Side-chain mutations in a minibinder directed at a DUF2268 domain-containing protein

The site on this target, a DUF2268 domain-containing protein from Alteromonadales, mixed hydrophobic strand residues with loops bearing aromatic, acidic and basic side chains. A binder had to cover nonpolar surface while accommodating polar groups that are costly to strip of water. No binding was measured; all structures and effects described here were computed.

Target sequence: MKLTHLFSSACLALSCFVYAEPEKFYANEALQKQTPTAYALSESNIPWLEQAHKQRQLDAEKLVNALKQNKALYKKLMNWEALSFEQRMALLPEVFAIEIKSFAITAPTLVINNTLYPQRAVNFVFDVRYPGAGLVYLNPDKLKEMEVYAPLAFLLHETRHAYQFQLAFKEQNLLAKGYLSAFKTQSNLSGASFSDFLTLLNEYEAFQFGNQVLELLTDGKFESAMMGTFASQFNEHNHLKIDLLELAKEPQKGSLLERFNAAMKEQYQLRYPEK

Starting sequence of the 71-residue helical binder: MDLEEFFKEFKEEFREKVRKFLKVADKNGSEDDVEKFMKEFKKFQQKFEKEFKENFGPDELEDFWYYLFPF

Each design was compared with the parent, the best design up to that point. Mutations always refer to the binder.

The first design carried p.Asp26Ile in helix 1, where the aspartate lay against target Tyr130 and hydrogen-bonded to it and to the backbone of target Ala133. The mutation yielded a looser predicted binder and was discarded. No reliable pose emerged, plausibly because isoleucine could supply neither hydrogen bond.

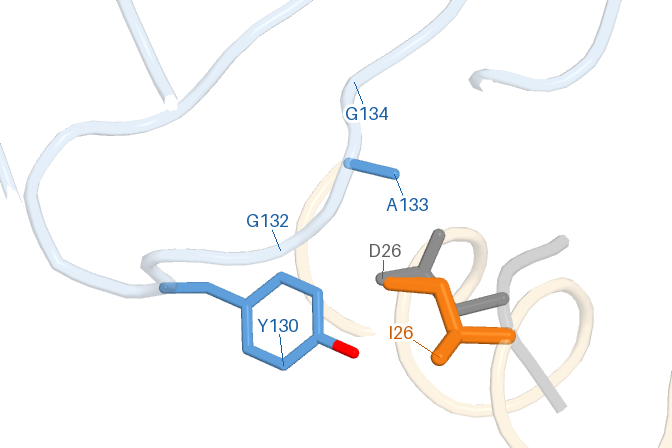
The p.Asp26Ile variant laid onto the parent's pose near target Tyr130 and Ala133, with the old side chain gray, the new one orange and target residues blue. Throughout, dashed lines are the polar contacts of just the one model drawn; only those that persist from model to model count as bonds in the text.

The mutation p.Lys23Leu replaced a helix 1 lysine that rested on target Tyr130. Incorporating it reduced predicted affinity, and the parent was retained. The complex could not be modelled confidently, but a long, flexible lysine may fit along the aromatic ring better than a branched leucine.

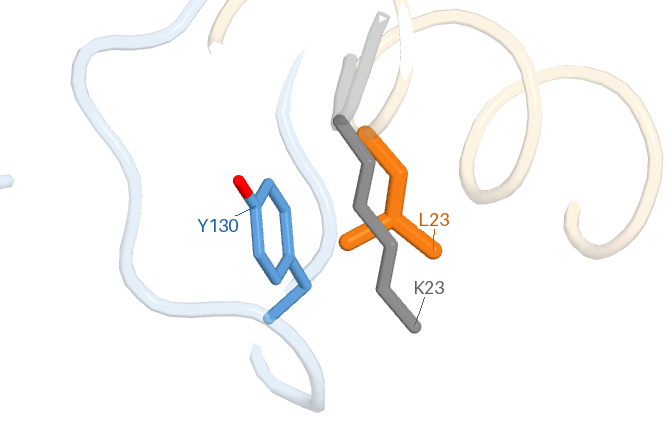
The p.Lys23Leu site with target Tyr130.

Next, p.Arg19Ile was paired with p.Tyr66Asp. In helix 1, Arg19 lay against target Asp127, Arg129 and Tyr130, close to the like charge of Arg129; in helix 3, Tyr66 only grazed target Ala192. The pair was a predicted winner for binding and became the parent. In a shifted pose, Ile19 covered the same residues and Asp66 had no stable contact. Binder Arg15 exchanged a hydrogen bond to target Asn188 for a salt bridge to Asp127. Relief of charge repulsion was a plausible cause, although this design could not separate the mutations.

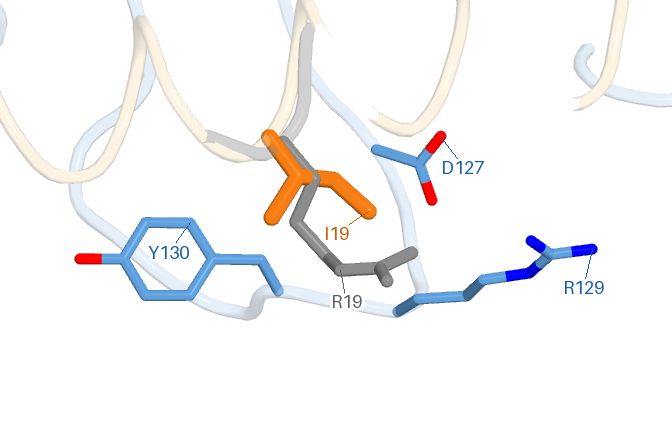
The p.Arg19Ile site with target Asp127, Arg129 and Tyr130.

The mutation p.Phe71Ile altered the binder's last residue, whose backbone hydrogen-bonded to target Arg120. It yielded a predicted binder about equivalent to the parent and was not kept. The pose moved, leaving Ile71 just brushing target Leu14. The contacts did not explain why losing the hydrogen bond cost nothing evident.

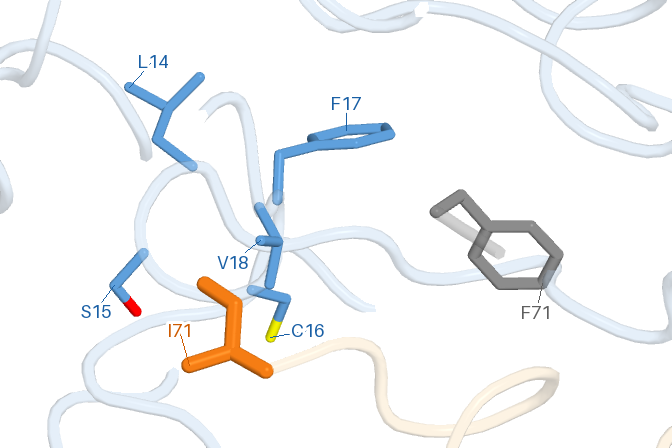
The p.Phe71Ile site near target Leu14, with the parent laid onto the new pose.

In helix 1, p.Ala25Leu enlarged an alanine whose backbone hydrogen-bonded to target Thr109. Incorporating it boosted predicted affinity, and this design became the parent. Leu25 lay against the target strand residues Thr109 and Leu135. As the pose adjusted, binder Met38 met target Thr115, while binder Arg15 stopped resting on target Arg129. Leucine probably covered nonpolar surface that a methyl group could not reach.

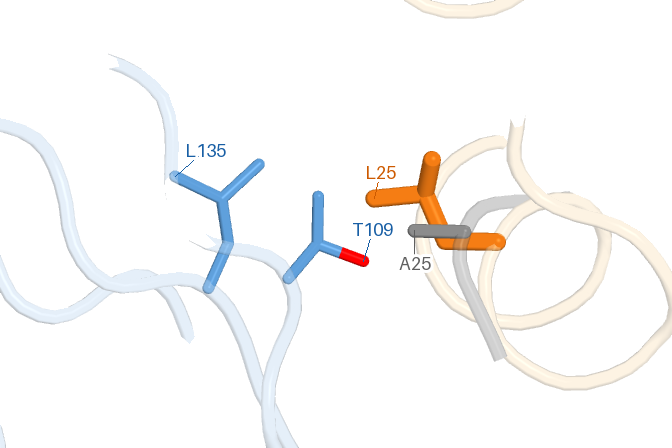
The p.Ala25Leu site with target Thr109 and Leu135.

The mutation p.Leu22Arg changed a helix 1 leucine nestled among target Val125, Phe126, Tyr130 and Gly134. It was a heavy loser for predicted binding and was rejected. No dependable pose was obtained, consistent with the cost of burying a charge in a largely nonpolar patch.

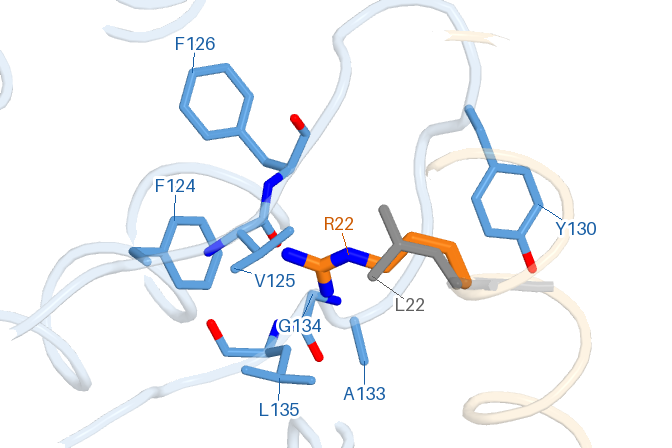
The p.Leu22Arg variant laid onto the parent's pose near target Val125, Phe126, Tyr130 and Gly134.

The following design, p.Ile19Thr, replaced the isoleucine that spanned target Asp127, Arg129 and Tyr130. It yielded a looser predicted binder and was set aside. In a shifted pose, Thr19 touched and hydrogen-bonded to Asp127 but no longer reached the other two, while binder Arg15 settled against Arg129. The new hydrogen bond apparently did not repay the lost coverage.

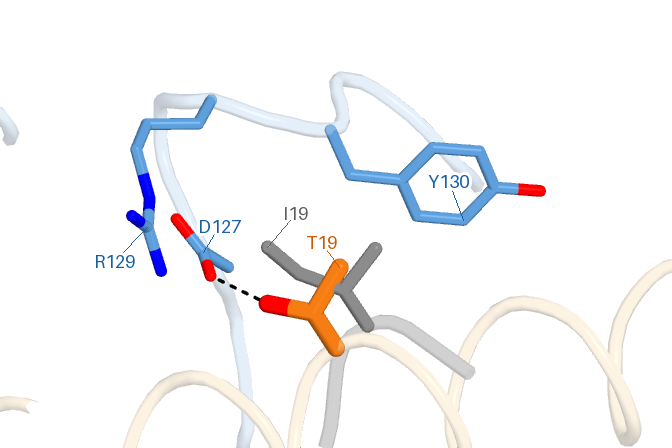
The p.Ile19Thr site with target Asp127, Arg129 and Tyr130.

The mutations p.Lys11Arg and p.Glu16Tyr were made together in helix 1. Lys11 hydrogen-bonded to the backbone of target Ser187, and Glu16 lightly touched target Arg129. Incorporating both left predicted affinity essentially unaltered, so neither was kept. Arg11 skimmed target Ser187 and Asn188, and Tyr16 found no lasting partner. With the pose displaced, binder Arg15 met target Arg129 and binder Phe71 left target Phe194. The original contacts may have been peripheral, or the effects may have cancelled.

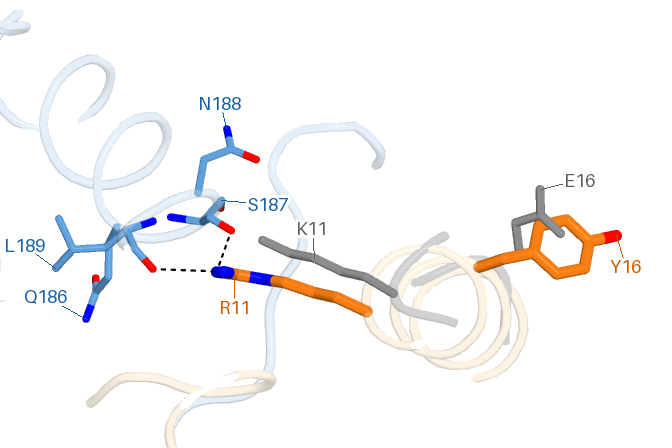
The p.Lys11Arg and p.Glu16Tyr design, with target Ser187 and Asn188.

The mutation p.Phe71Ile was then revisited in the current parent, where Phe71 both hydrogen-bonded to target Arg120 through its backbone and lay against target Leu189, Ala192, Ser193, Phe194 and Phe197. It was neutral for predicted binding and again was not retained. The pose changed, and Ile71 only glanced off target Ala10, Leu12, Arg120 and Phe197. Extensive contact therefore did not make the ring indispensable, for reasons that remained unclear.

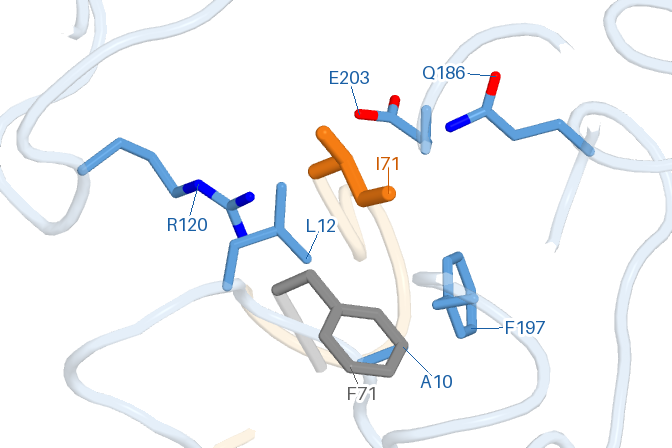
The p.Phe71Ile site near target Ala10, Leu12, Arg120 and Phe197, with the parent laid onto the new pose.

In helix 3, p.Tyr67Gln replaced a tyrosine with no persistent target contact. The mutation yielded a predicted binder comparable to the parent, which was retained. Gln67 also stayed free, the likely reason for the tolerance. The pose nevertheless shifted: binder Leu22 lost target Val125, binder Phe71 lost target Ser193 and Phe194, and binder Arg15 gained target Arg129.

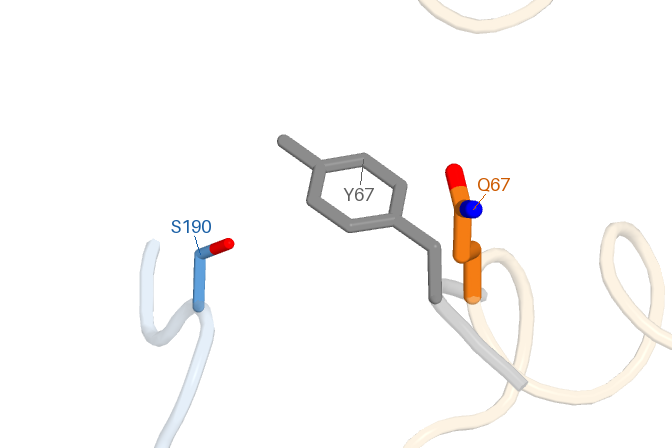
The p.Tyr67Gln site with target Ser190.

Another design combined p.Arg15Asn with p.Asp66Glu. Arg15 formed a salt bridge with target Asp127 while near the like-charged Arg129, and Asp66 had no regular partner. Incorporating the pair reduced predicted affinity, and both were dropped. Asn15 scarcely reached Asp127 and Arg129, whereas Glu66 touched and hydrogen-bonded to target His5. In the altered pose, binder Phe14 gained target Tyr117, but binder Glu12 lost its salt bridge to Arg129, and binder Ile19 and Leu25 lost target Tyr130 and Leu135, respectively. A loosened helix 1 could account for the result, though neither mutation was tested alone.

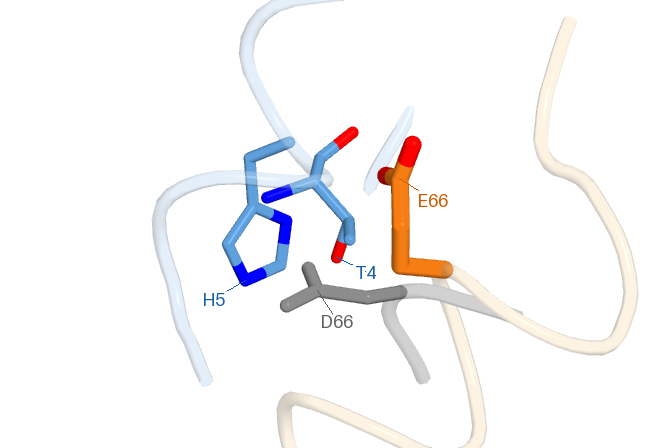
The p.Asp66Glu site near target Thr4 and His5, with the parent laid onto the new pose.

The mutation p.Leu22Lys returned to the leucine seated among target Val125, Phe126, Tyr130 and Gly134. It was a predicted loser for binding by a wide margin and was discarded. As with arginine, no trustworthy pose resulted, suggesting that this patch could not accommodate a long, positively charged side chain.

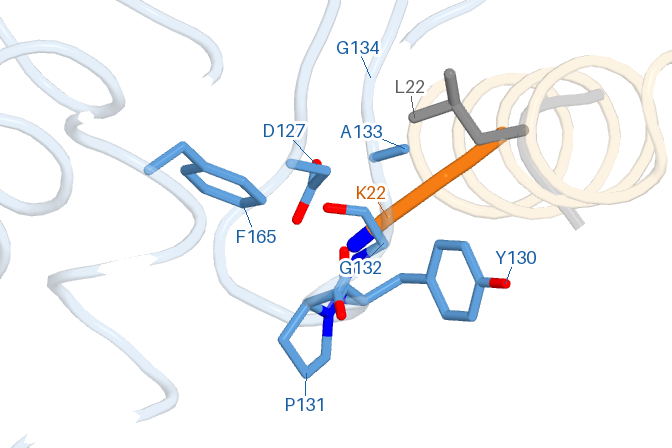
The p.Leu22Lys variant laid onto the parent's pose near target Asp127, Tyr130 and Gly134.

Next came p.Phe37Ile with p.Glu62Phe. In helix 2, Phe37 rested on target Leu116, while the loop residue Glu62 made no consistent contact. Together they yielded a looser predicted binder and were not kept. Neither new side chain engaged the target steadily. The pose moved, bringing binder Phe21 and Phe41 onto target Leu116 and binder Phe14 onto target Tyr117, but separating binder Leu22, Val34 and Met38 from target Val125, Val111 and Thr115, respectively. Either lost packing at position 37 or an unpartnered hydrophobic ring at 62 could have contributed.

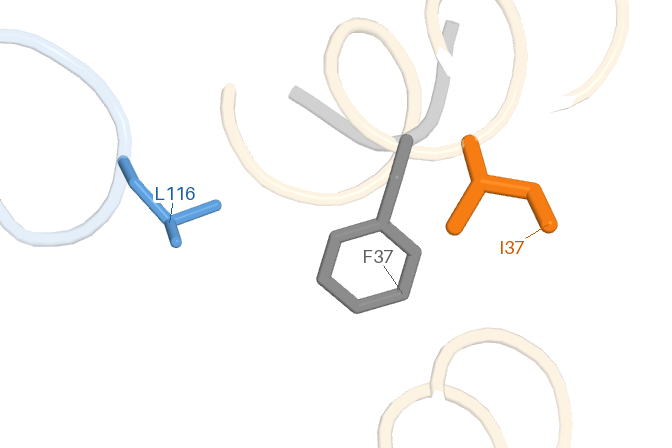
The p.Phe37Ile site with target Leu116.

Also in helix 2, p.Phe41Ile replaced a phenylalanine lying against target Tyr117. Incorporating it boosted predicted affinity, and the design became the parent. Ile41 itself made only faint contact with target Leu116, but the pose shifted and binder Trp65 gained target Tyr117 and Pro118. The smaller side chain may have made room for the tryptophan to settle on this loop.

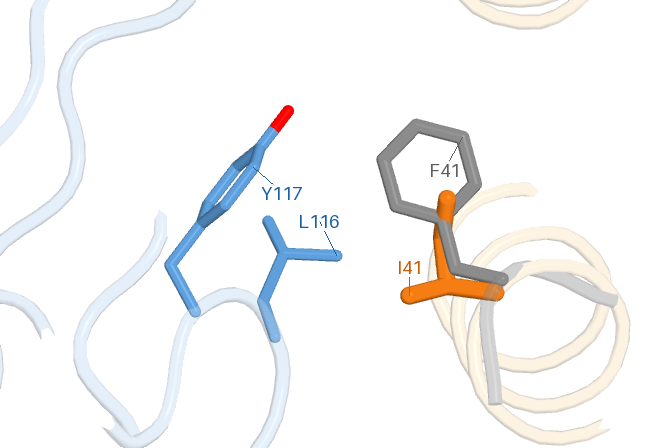
The p.Phe41Ile site with target Leu116 and Tyr117.

The reversion p.Ile19Arg changed the isoleucine covering target Asp127, Arg129 and Tyr130. It was a loser for predicted binding, and the parent stood. Arg19 touched the same residues but restored the like-charge approach to Arg129. Binder Arg15 moved away from Arg129 and gave up its Asp127 salt bridge for hydrogen bonds to target Asn188 and the Ser187 backbone. This isolated a benefit of isoleucine, which probably offered more coverage than threonine without the repulsion of arginine.

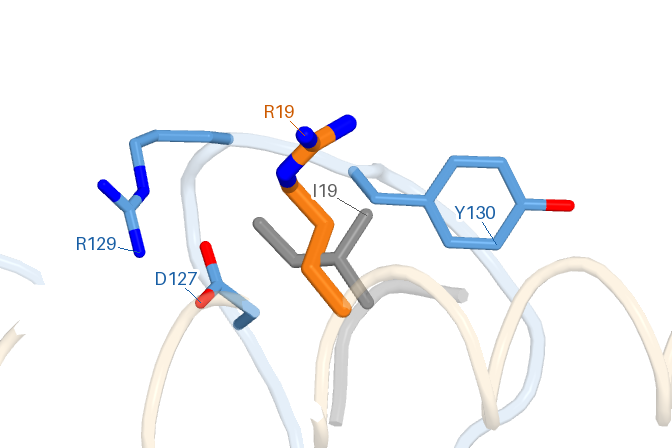
The p.Ile19Arg site with target Asp127, Arg129 and Tyr130.

The best design carried p.Arg19Ile, p.Ala25Leu, p.Phe41Ile and p.Tyr66Asp. It was predicted to bind far better than the starting design, with a confidently modelled interface. Its Asp66 hydrogen-bonded to target Thr4, although that mutation's contribution was never isolated.

Final sequence: MDLEEFFKEFKEEFREKVIKFLKVLDKNGSEDDVEKFMKEIKKFQQKFEKEFKENFGPDELEDFWDYLFPF

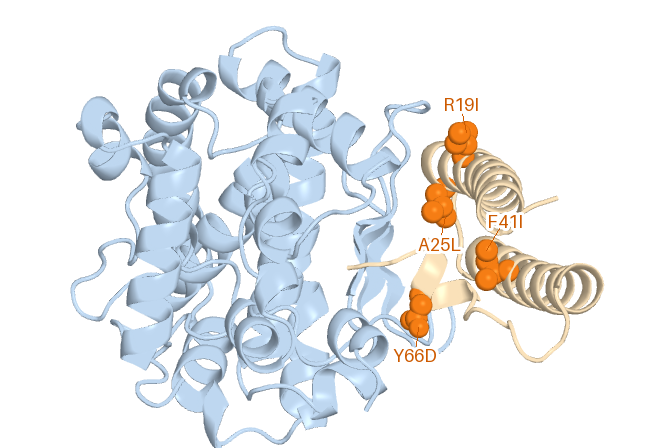
The final complex, with the target pale blue, the binder pale orange and side chains differing from the start as orange spheres.

Overall, the predictions favored a binder whose helix 1 laid aliphatic side chains across the target from Val125 to Leu135: isoleucine at 19 over Asp127, Arg129 and Tyr130, leucine at 22 on Val125 and Phe126, and leucine at 25 on Thr109 and Leu135. Beside these, they favored keeping binder Lys23 against target Tyr130, and binder Asp26 hydrogen-bonded to Tyr130 and the Ala133 backbone. Salt bridges from binder Glu12 and Glu16 to target Arg129, and from binder Arg15 to target Asp127, bordered this patch, but their individual worth was not established. Along the target loop from Thr115 to Gln119, the preferred design used binder Phe37, Met38 and Trp65, with isoleucine rather than phenylalanine at 41. Binder positions 67 and 71 tolerated the replacements tried, as did 11 and 16 together. The predictions argued most strongly against a positive charge at 22, and also against arginine or threonine at 19 and branched hydrophobic replacements at 23 and 26.